The target is a dinitrogenase iron-molybdenum cofactor biosynthesis protein from Desulfurobacteriaceae: MKVAVPILDTEVQGKKLVNAHFGKSNYFAIVDIATEKLEVVKNPGLHLERGRGMLIADMFSEKNVKAVLVKEMGPGSFDKIRNILGIKVYLIPPQVKFLDDAIKKFKKGELEELLEPNEDRH

The starting design is a 90-residue minibinder: NLDLSKVRVQVPGDIEYIKAAVKAVFKVAKEVKAKGLKSYSSKKPIKAKVTNSKGKNVEIEIYVEMYDPNEYAAVVVVDGEVEAKLDVEV

In silico complex, binder last:
């Protein structure tokens, strides 16, 4: 099972940081939960002002992503990822800084599923 | 000259670290505009010496990453630890 998480370019002590932004994130980590193998992927929509969510969602589908962990997700991205592609979206608690900690909480079933978008940006 | 209404704090930290990070973002944003850069991510940290709110002199490392021409992430690192993280609108 593969899980995607938006990440910053910056690492601290070799650890990747969760990005609060989803659609504007420069990178995503794609983590295979069974093998713990990590792939870092550049956001395919970075050059677009609109339509980023579709390109991101297509990339997640191509890589067989089944879940996305976020601090926030806007309505356009949520519709394409959750409602169209059926990729589940989970909420990372505000105090969680590192990718590894977010993945650990996901494996333990400690993350709540996001059932509607939680970023209202226009 | 600091407009904190344009700052979204993601990891809280000492106000002097946040102020230094905002200054670093504006310096980067000016460089981005002047050079017409389409992306920016700190390859080396921006180093600053600050006196924190407890009166301690601290060397901090600031990493700046551009989302778009109007918004940047900044991460403040002190002694290998994340001590502040913010998004800044310019």
């Amino acid at each position: 099972m593969k899980v995607a998480v938006p990440i910053l370019d910056t690492e601290v002590q070799g650890k990747k940081l969760v990005n609060a932004h989803f659609g504007k994130s420069n990178y995503f980590a794609i983590v295979d939960i069974a093998t713990e193998k990590l792939e870092v992927v550049k956001n395919p929509g970075l050059h677009l002002e609109r339509g980023r969510g579709m390109l991101i969602a297509d990339m997640f589908s191509e890589k067989n992503v089944k879940a996305v962990l976020v601090k926030e997700m806007g309505p356009g991205s949520f519709d394409k990822i959750r409602n169209i592609l059926g990729i589940k979206v989970y909420l990372i608690p505000p105090q969680v800084k590192f990718l590894d900690d977010a993945i650990k909480k996901f494996k333990k079933g400690e993350l709540e599923e996001l059932l509607e978008p939680n970023e209202d940006r226009h | 000259n600091l407009d904190l209404s344009k700052v979204r704090v993601q990891v809280p930290g000492d106000i002097e670290y946040i102020k230094a990070a905002v200054k670093a973002v504006f310096k980067v944003a000016k460089e981005v505009k002047a050079k017409g850069l389409k992306s920016y991510s700190s390859k080396k940290p921006i180093k600053a010496k600050v006196t924190n709110s407890k009166g301690k002199n601290v060397e901090i490392e600031i990493y700046v990453e551009m989302y778009d021409p109007n918004e940047y992430a900044a991460v403040v690192v002190v002694d290998g630890e994340v001590e502040a993280k913010l998004d800044v609108e310019v």

The site consists mostly of target loops, with nonpolar L8, V12 and L17 alongside polar D9, T10, N19, H21 and N26. A target helix contributes K24. The binder meets this surface mainly with its strands. All structures and binding effects described here are computed, not measured.

Q: What does S41->V/E81->R do to the starting design?

A: Predicted affinity rises. In a binder loop, valine gives up serine's hydrogen bond to target D9 but still rests against it, while binder E65 gains hydrogen bonds to target T10. R81, on the fifth strand, has no lasting target contact, so valine may be helping indirectly. This mutant becomes the working design.

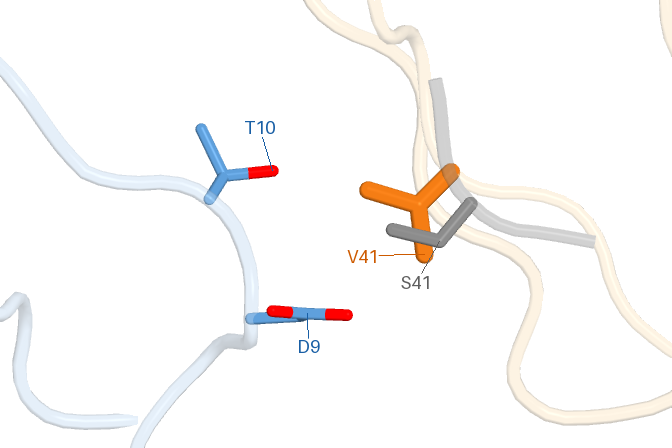
S41->V beside target D9 and T10, with the old side chain gray, the new one orange and target residues blue. Here and below, any dashes link polar atoms that lie close in one sampled model; the text follows the consensus of the predictions, so the two can differ.

Q: How does V9->Q/Y63->R compare with the working design?

A: It comes out far behind in the prediction. On the binder's third strand, arginine lies against target T10 as tyrosine does, and position 9 on the first strand has no stable target contact either way. The contacts do not explain the loss.

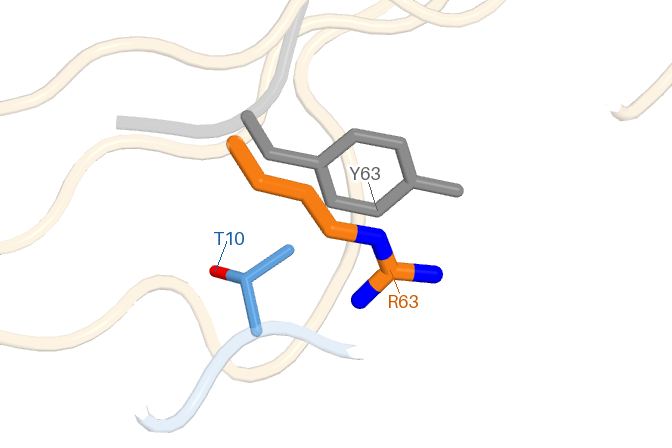
Y63->R next to target T10.

Q: What follows from K85->I?

A: Computed binding goes up sharply. This fifth-strand position loses its hydrogen bond to the backbone of target V18 but stays against target L8, where a nonpolar side chain probably fits better than a charge. Binder R8 also gains a salt bridge to target E119, though it nears the like-charged R121, and binder Q10 gains a hydrogen bond to target N19. I85 joins the working design.

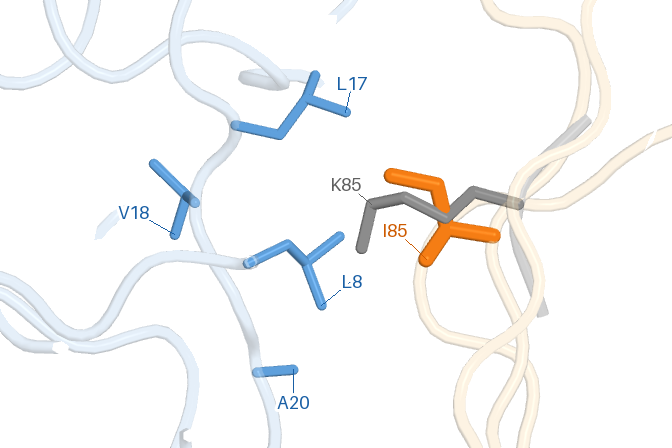
K85->I among target L8, L17, V18 and A20.

Q: What is the effect of Y67->Q?

A: The predicted effect is strongly negative. On the third strand, glutamine preserves the hydrogen bond to target N19 but loses tyrosine's packing against H21 and K24. Binder R8 also loses its salt bridge to target E119. The broad ring appears to supply something a hydrogen bond cannot, and Y67 stays.

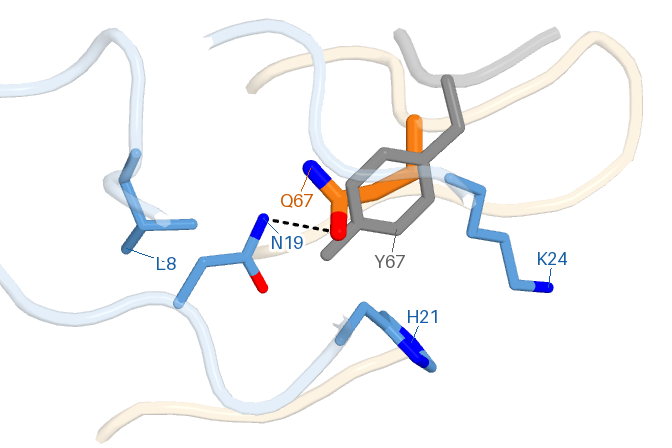
Y67->Q with target L8, N19, H21 and K24.

Q: How does E71->W/G80->H fare?

A: This mutant is predicted to bind much more weakly. Binder E71, on the fourth strand, hydrogen-bonds to target H21 and forms a salt bridge with K24, whereas tryptophan only grazes K24. The new loop histidine settles against target Q13. Losing the charge pair is a plausible cause, though the two mutations are not tested separately.

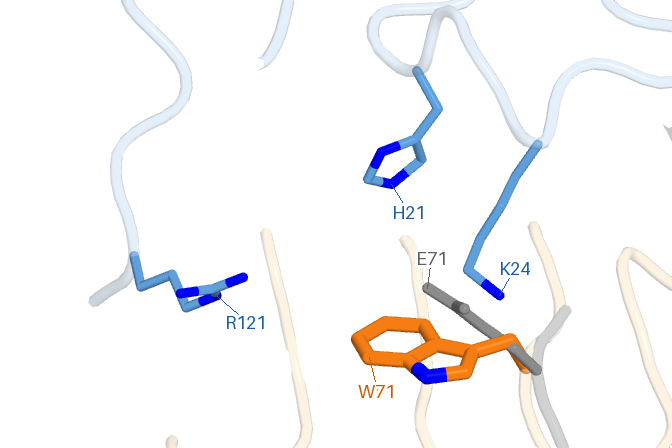
E71->W near target H21, K24 and R121.

Q: What happens with E65->F/V77->R?

A: Predicted affinity falls steeply, and the binder sits differently. Its third-strand E65 normally hydrogen-bonds to target T10 and N26 and to the backbone of D9 and T10. Phenylalanine cannot make these bonds and lies against target L17 and K97 instead. Binder position 77 trades packing against target V12 for a hydrogen bond to Q13. Either mutation could drive the rearrangement.

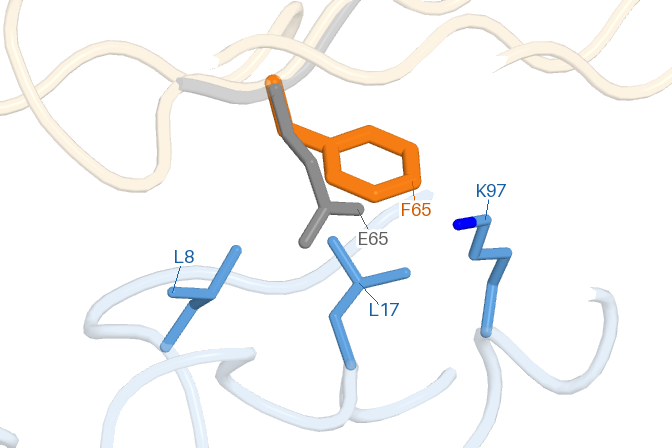
E65->F with target L8, L17 and K97, the old binder overlaid on the new pose.

Q: And with E65->T/D87->R?

A: Computed binding goes down a long way. Threonine touches target D9 but seems too short to rebuild glutamate's hydrogen bonds. On the fifth strand, binder position 87 swaps a salt bridge with target R121 for one with E72 and adds a hydrogen bond to H21. These gains apparently do not compensate.

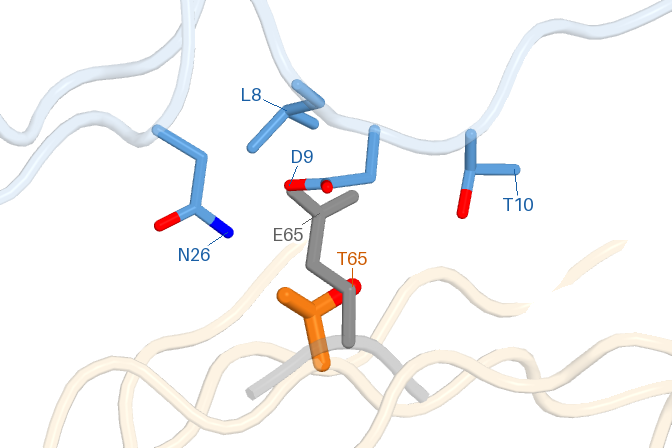
E65->T beside target L8, D9, T10 and N26.

Q: What does the reversal R81->E do?

A: Predicted affinity is about the same. Neither side chain holds a contact with the target, although the backbone of binder G80 regains a hydrogen bond to target Q13. This suggests that S41->V accounts for the first mutant's gain. The working design keeps R81.

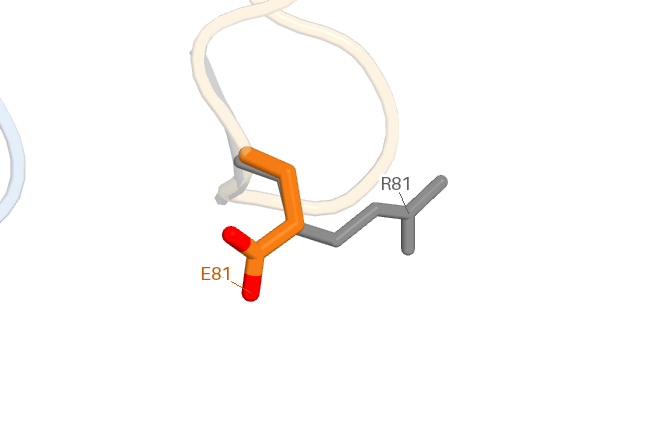
R81->E, with no target residue close enough to draw.

Q: Where does Q10->Y/M66->V land?

A: It lands far behind in the prediction. On the first strand, tyrosine still touches target A20 but lacks glutamine's hydrogen bonds to N19 and the A20 backbone. Binder position 66 keeps its backbone bond to target N26, while binder E65 loses its bonds to target T10. The missing polar contacts are a likely cost.

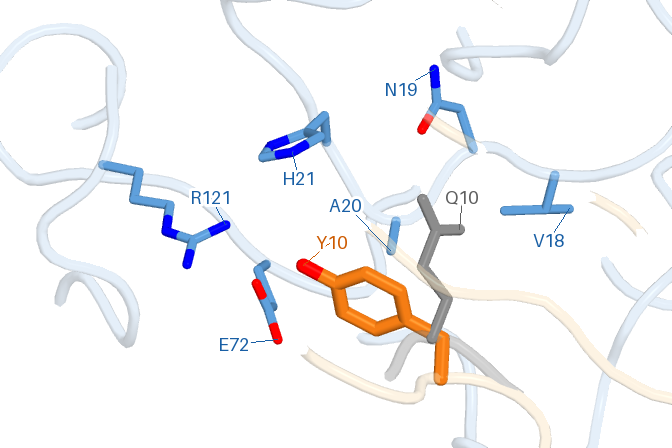
Q10->Y with nearby target residues, including N19, A20 and H21.

Q: What comes of Y17->I/E71->S?

A: The predicted effect is negative. Serine hydrogen-bonds to target K24 but replaces neither glutamate's salt bridge nor its bond to H21. Binder E89 picks up a salt bridge to that lysine, apparently without making up the difference. Position 17, in the binder's helix, has no regular target contact, though it might affect the fold.

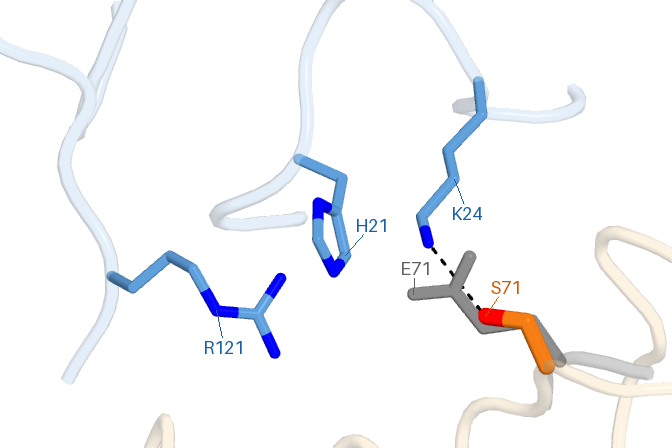
E71->S near target H21, K24 and R121.

Q: How about L2->I/E71->I?

A: Predicted affinity falls. Binder I71 leans on target K24 but cannot pair with its charge or hydrogen-bond to H21, which may explain the decline. Binder R8 also loses contacts with target E119 and R121. Loop position 2 has no settled target contact before or after.

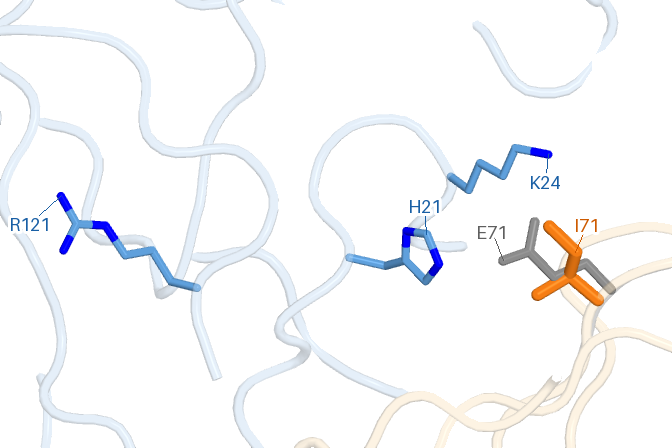
E71->I alongside target H21, K24 and R121.

Q: What does Q10->F/E71->L change?

A: Computed binding drops sharply. Phenylalanine rests on target A20 and leucine on target K24, but the hydrogen bonds from both binder positions disappear, along with the salt bridge. Binder E65 again loses its bonds to target T10. Nonpolar contact seems a poor substitute on this polar stretch.

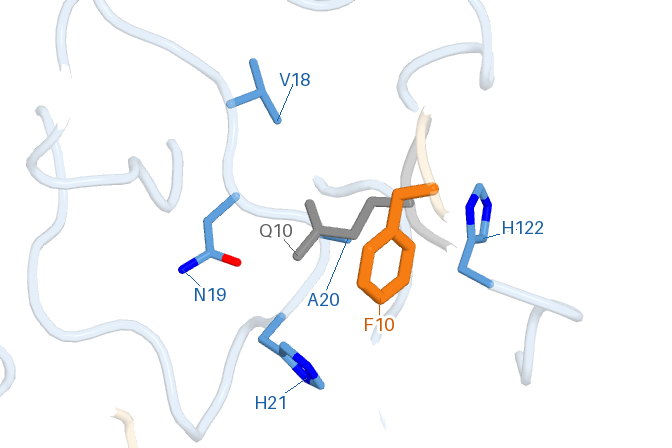
Q10->F with target V18, N19, A20, H21 and H122.

Q: How does Y67->M/A74->G perform?

A: It is predicted to bind more weakly. Methionine retains packing against target H21 and K24 but loses the hydrogen bond to N19, the opposite of glutamine's trade. Tyrosine may suit this spot because it does both jobs. However, binder I85 also slips off target L8, and G74, without a steady target partner, could loosen the binder's fourth strand.

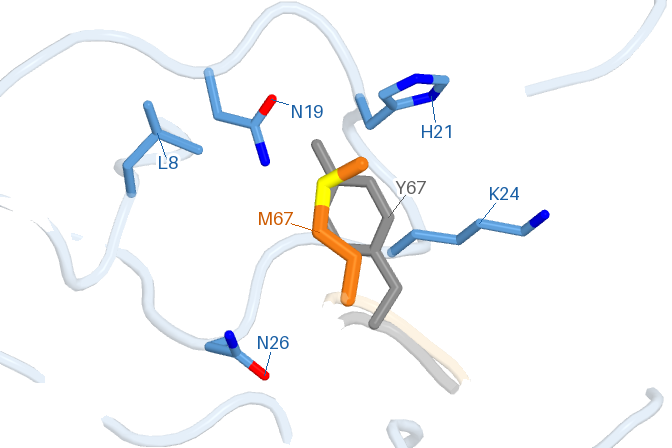
Y67->M among target L8, N19, H21, K24 and N26.

Q: What is the result of Q10->V/E65->A?

A: The predicted effect is large and negative. Valine still meets target A20 and alanine meets target D9, but neither side chain can hydrogen-bond. Removing both sets of bonds to the target's loops probably causes the loss, though each mutation's share is unknown.

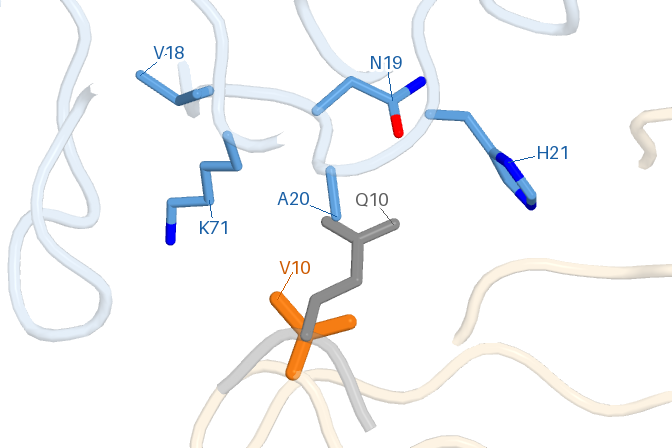
Q10->V beside target V18, N19, A20, H21 and K71.

Q: What happens with Y67->D/D87->E?

A: Predicted affinity falls substantially. Binder D67 only brushes target H21 and N26, losing tyrosine's packing and its bond to N19. Binder E87 remains against target H21 but lacks the salt bridge to R121 despite keeping the negative charge. Both losses may contribute.

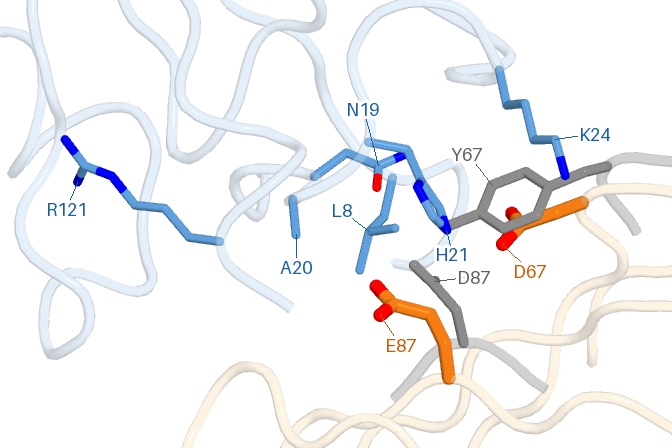
Y67->D/D87->E with target residues including N19, H21, K24 and R121.

Q: How does V75->S/V82->L compare?

A: It comes out far behind in the prediction. On the fourth strand, binder V75 sits against target T10 and L17, which serine only skims. On the fifth, leucine keeps contact with target V12 and K97 and reaches L17, but loses F98 and the backbone hydrogen bond to K97. Binder V77 also leaves target V12, suggesting a poorer fit across this patch.

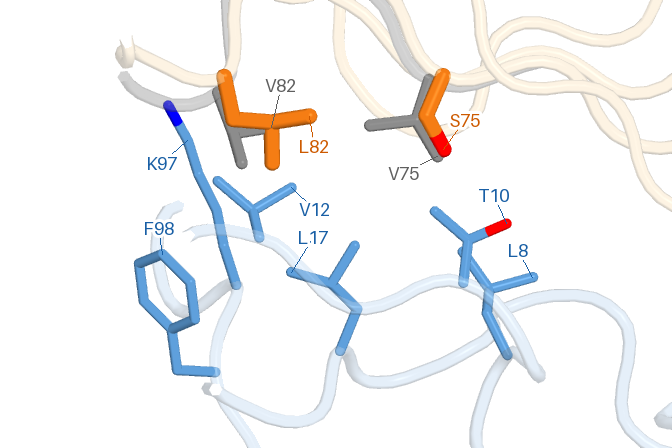
V75->S/V82->L amid target L8, T10, V12, L17, K97 and F98.

The best design overall carries S41->V/E81->R/K85->I and is predicted to bind much more tightly than the start: NLDLSKVRVQVPGDIEYIKAAVKAVFKVAKEVKAKGLKSYVSKKPIKAKVTNSKGKNVEIEIYVEMYDPNEYAAVVVVDGRVEAILDVEV

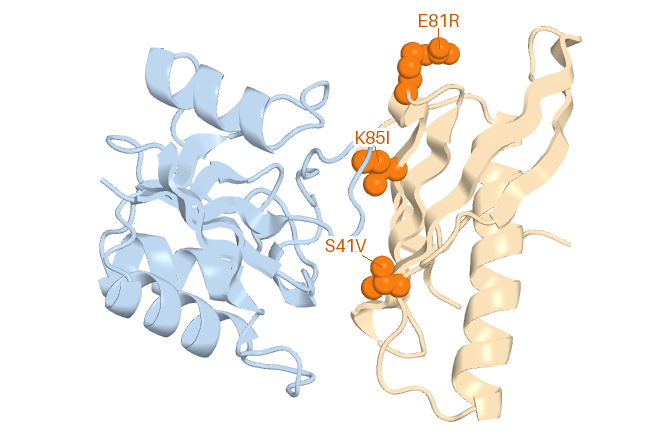
The whole final complex, with the target pale blue, the binder pale orange and side chains that differ from the start as orange spheres.

Against this target, the predictions favor strands that combine nonpolar packing with well-placed polar groups. The clearest evidence, from single mutations, supports isoleucine at binder position 85 against target L8, and tyrosine at 67 to span target N19, H21 and K24. Valine appears helpful at binder position 41, while 81 accepts either arginine or glutamate.

Paired mutations suggest keeping binder E65 for target D9, T10 and N26, binder Q10 for target N19 and A20, and binder E71 for target H21 and K24. They also support valines at binder positions 75, 77 and 82, over the patch around target V12, L17 and F98. The predictions disfavor shortening those polar side chains or making them hydrophobic, removing the ring at binder position 67, and leaving lysine at 85.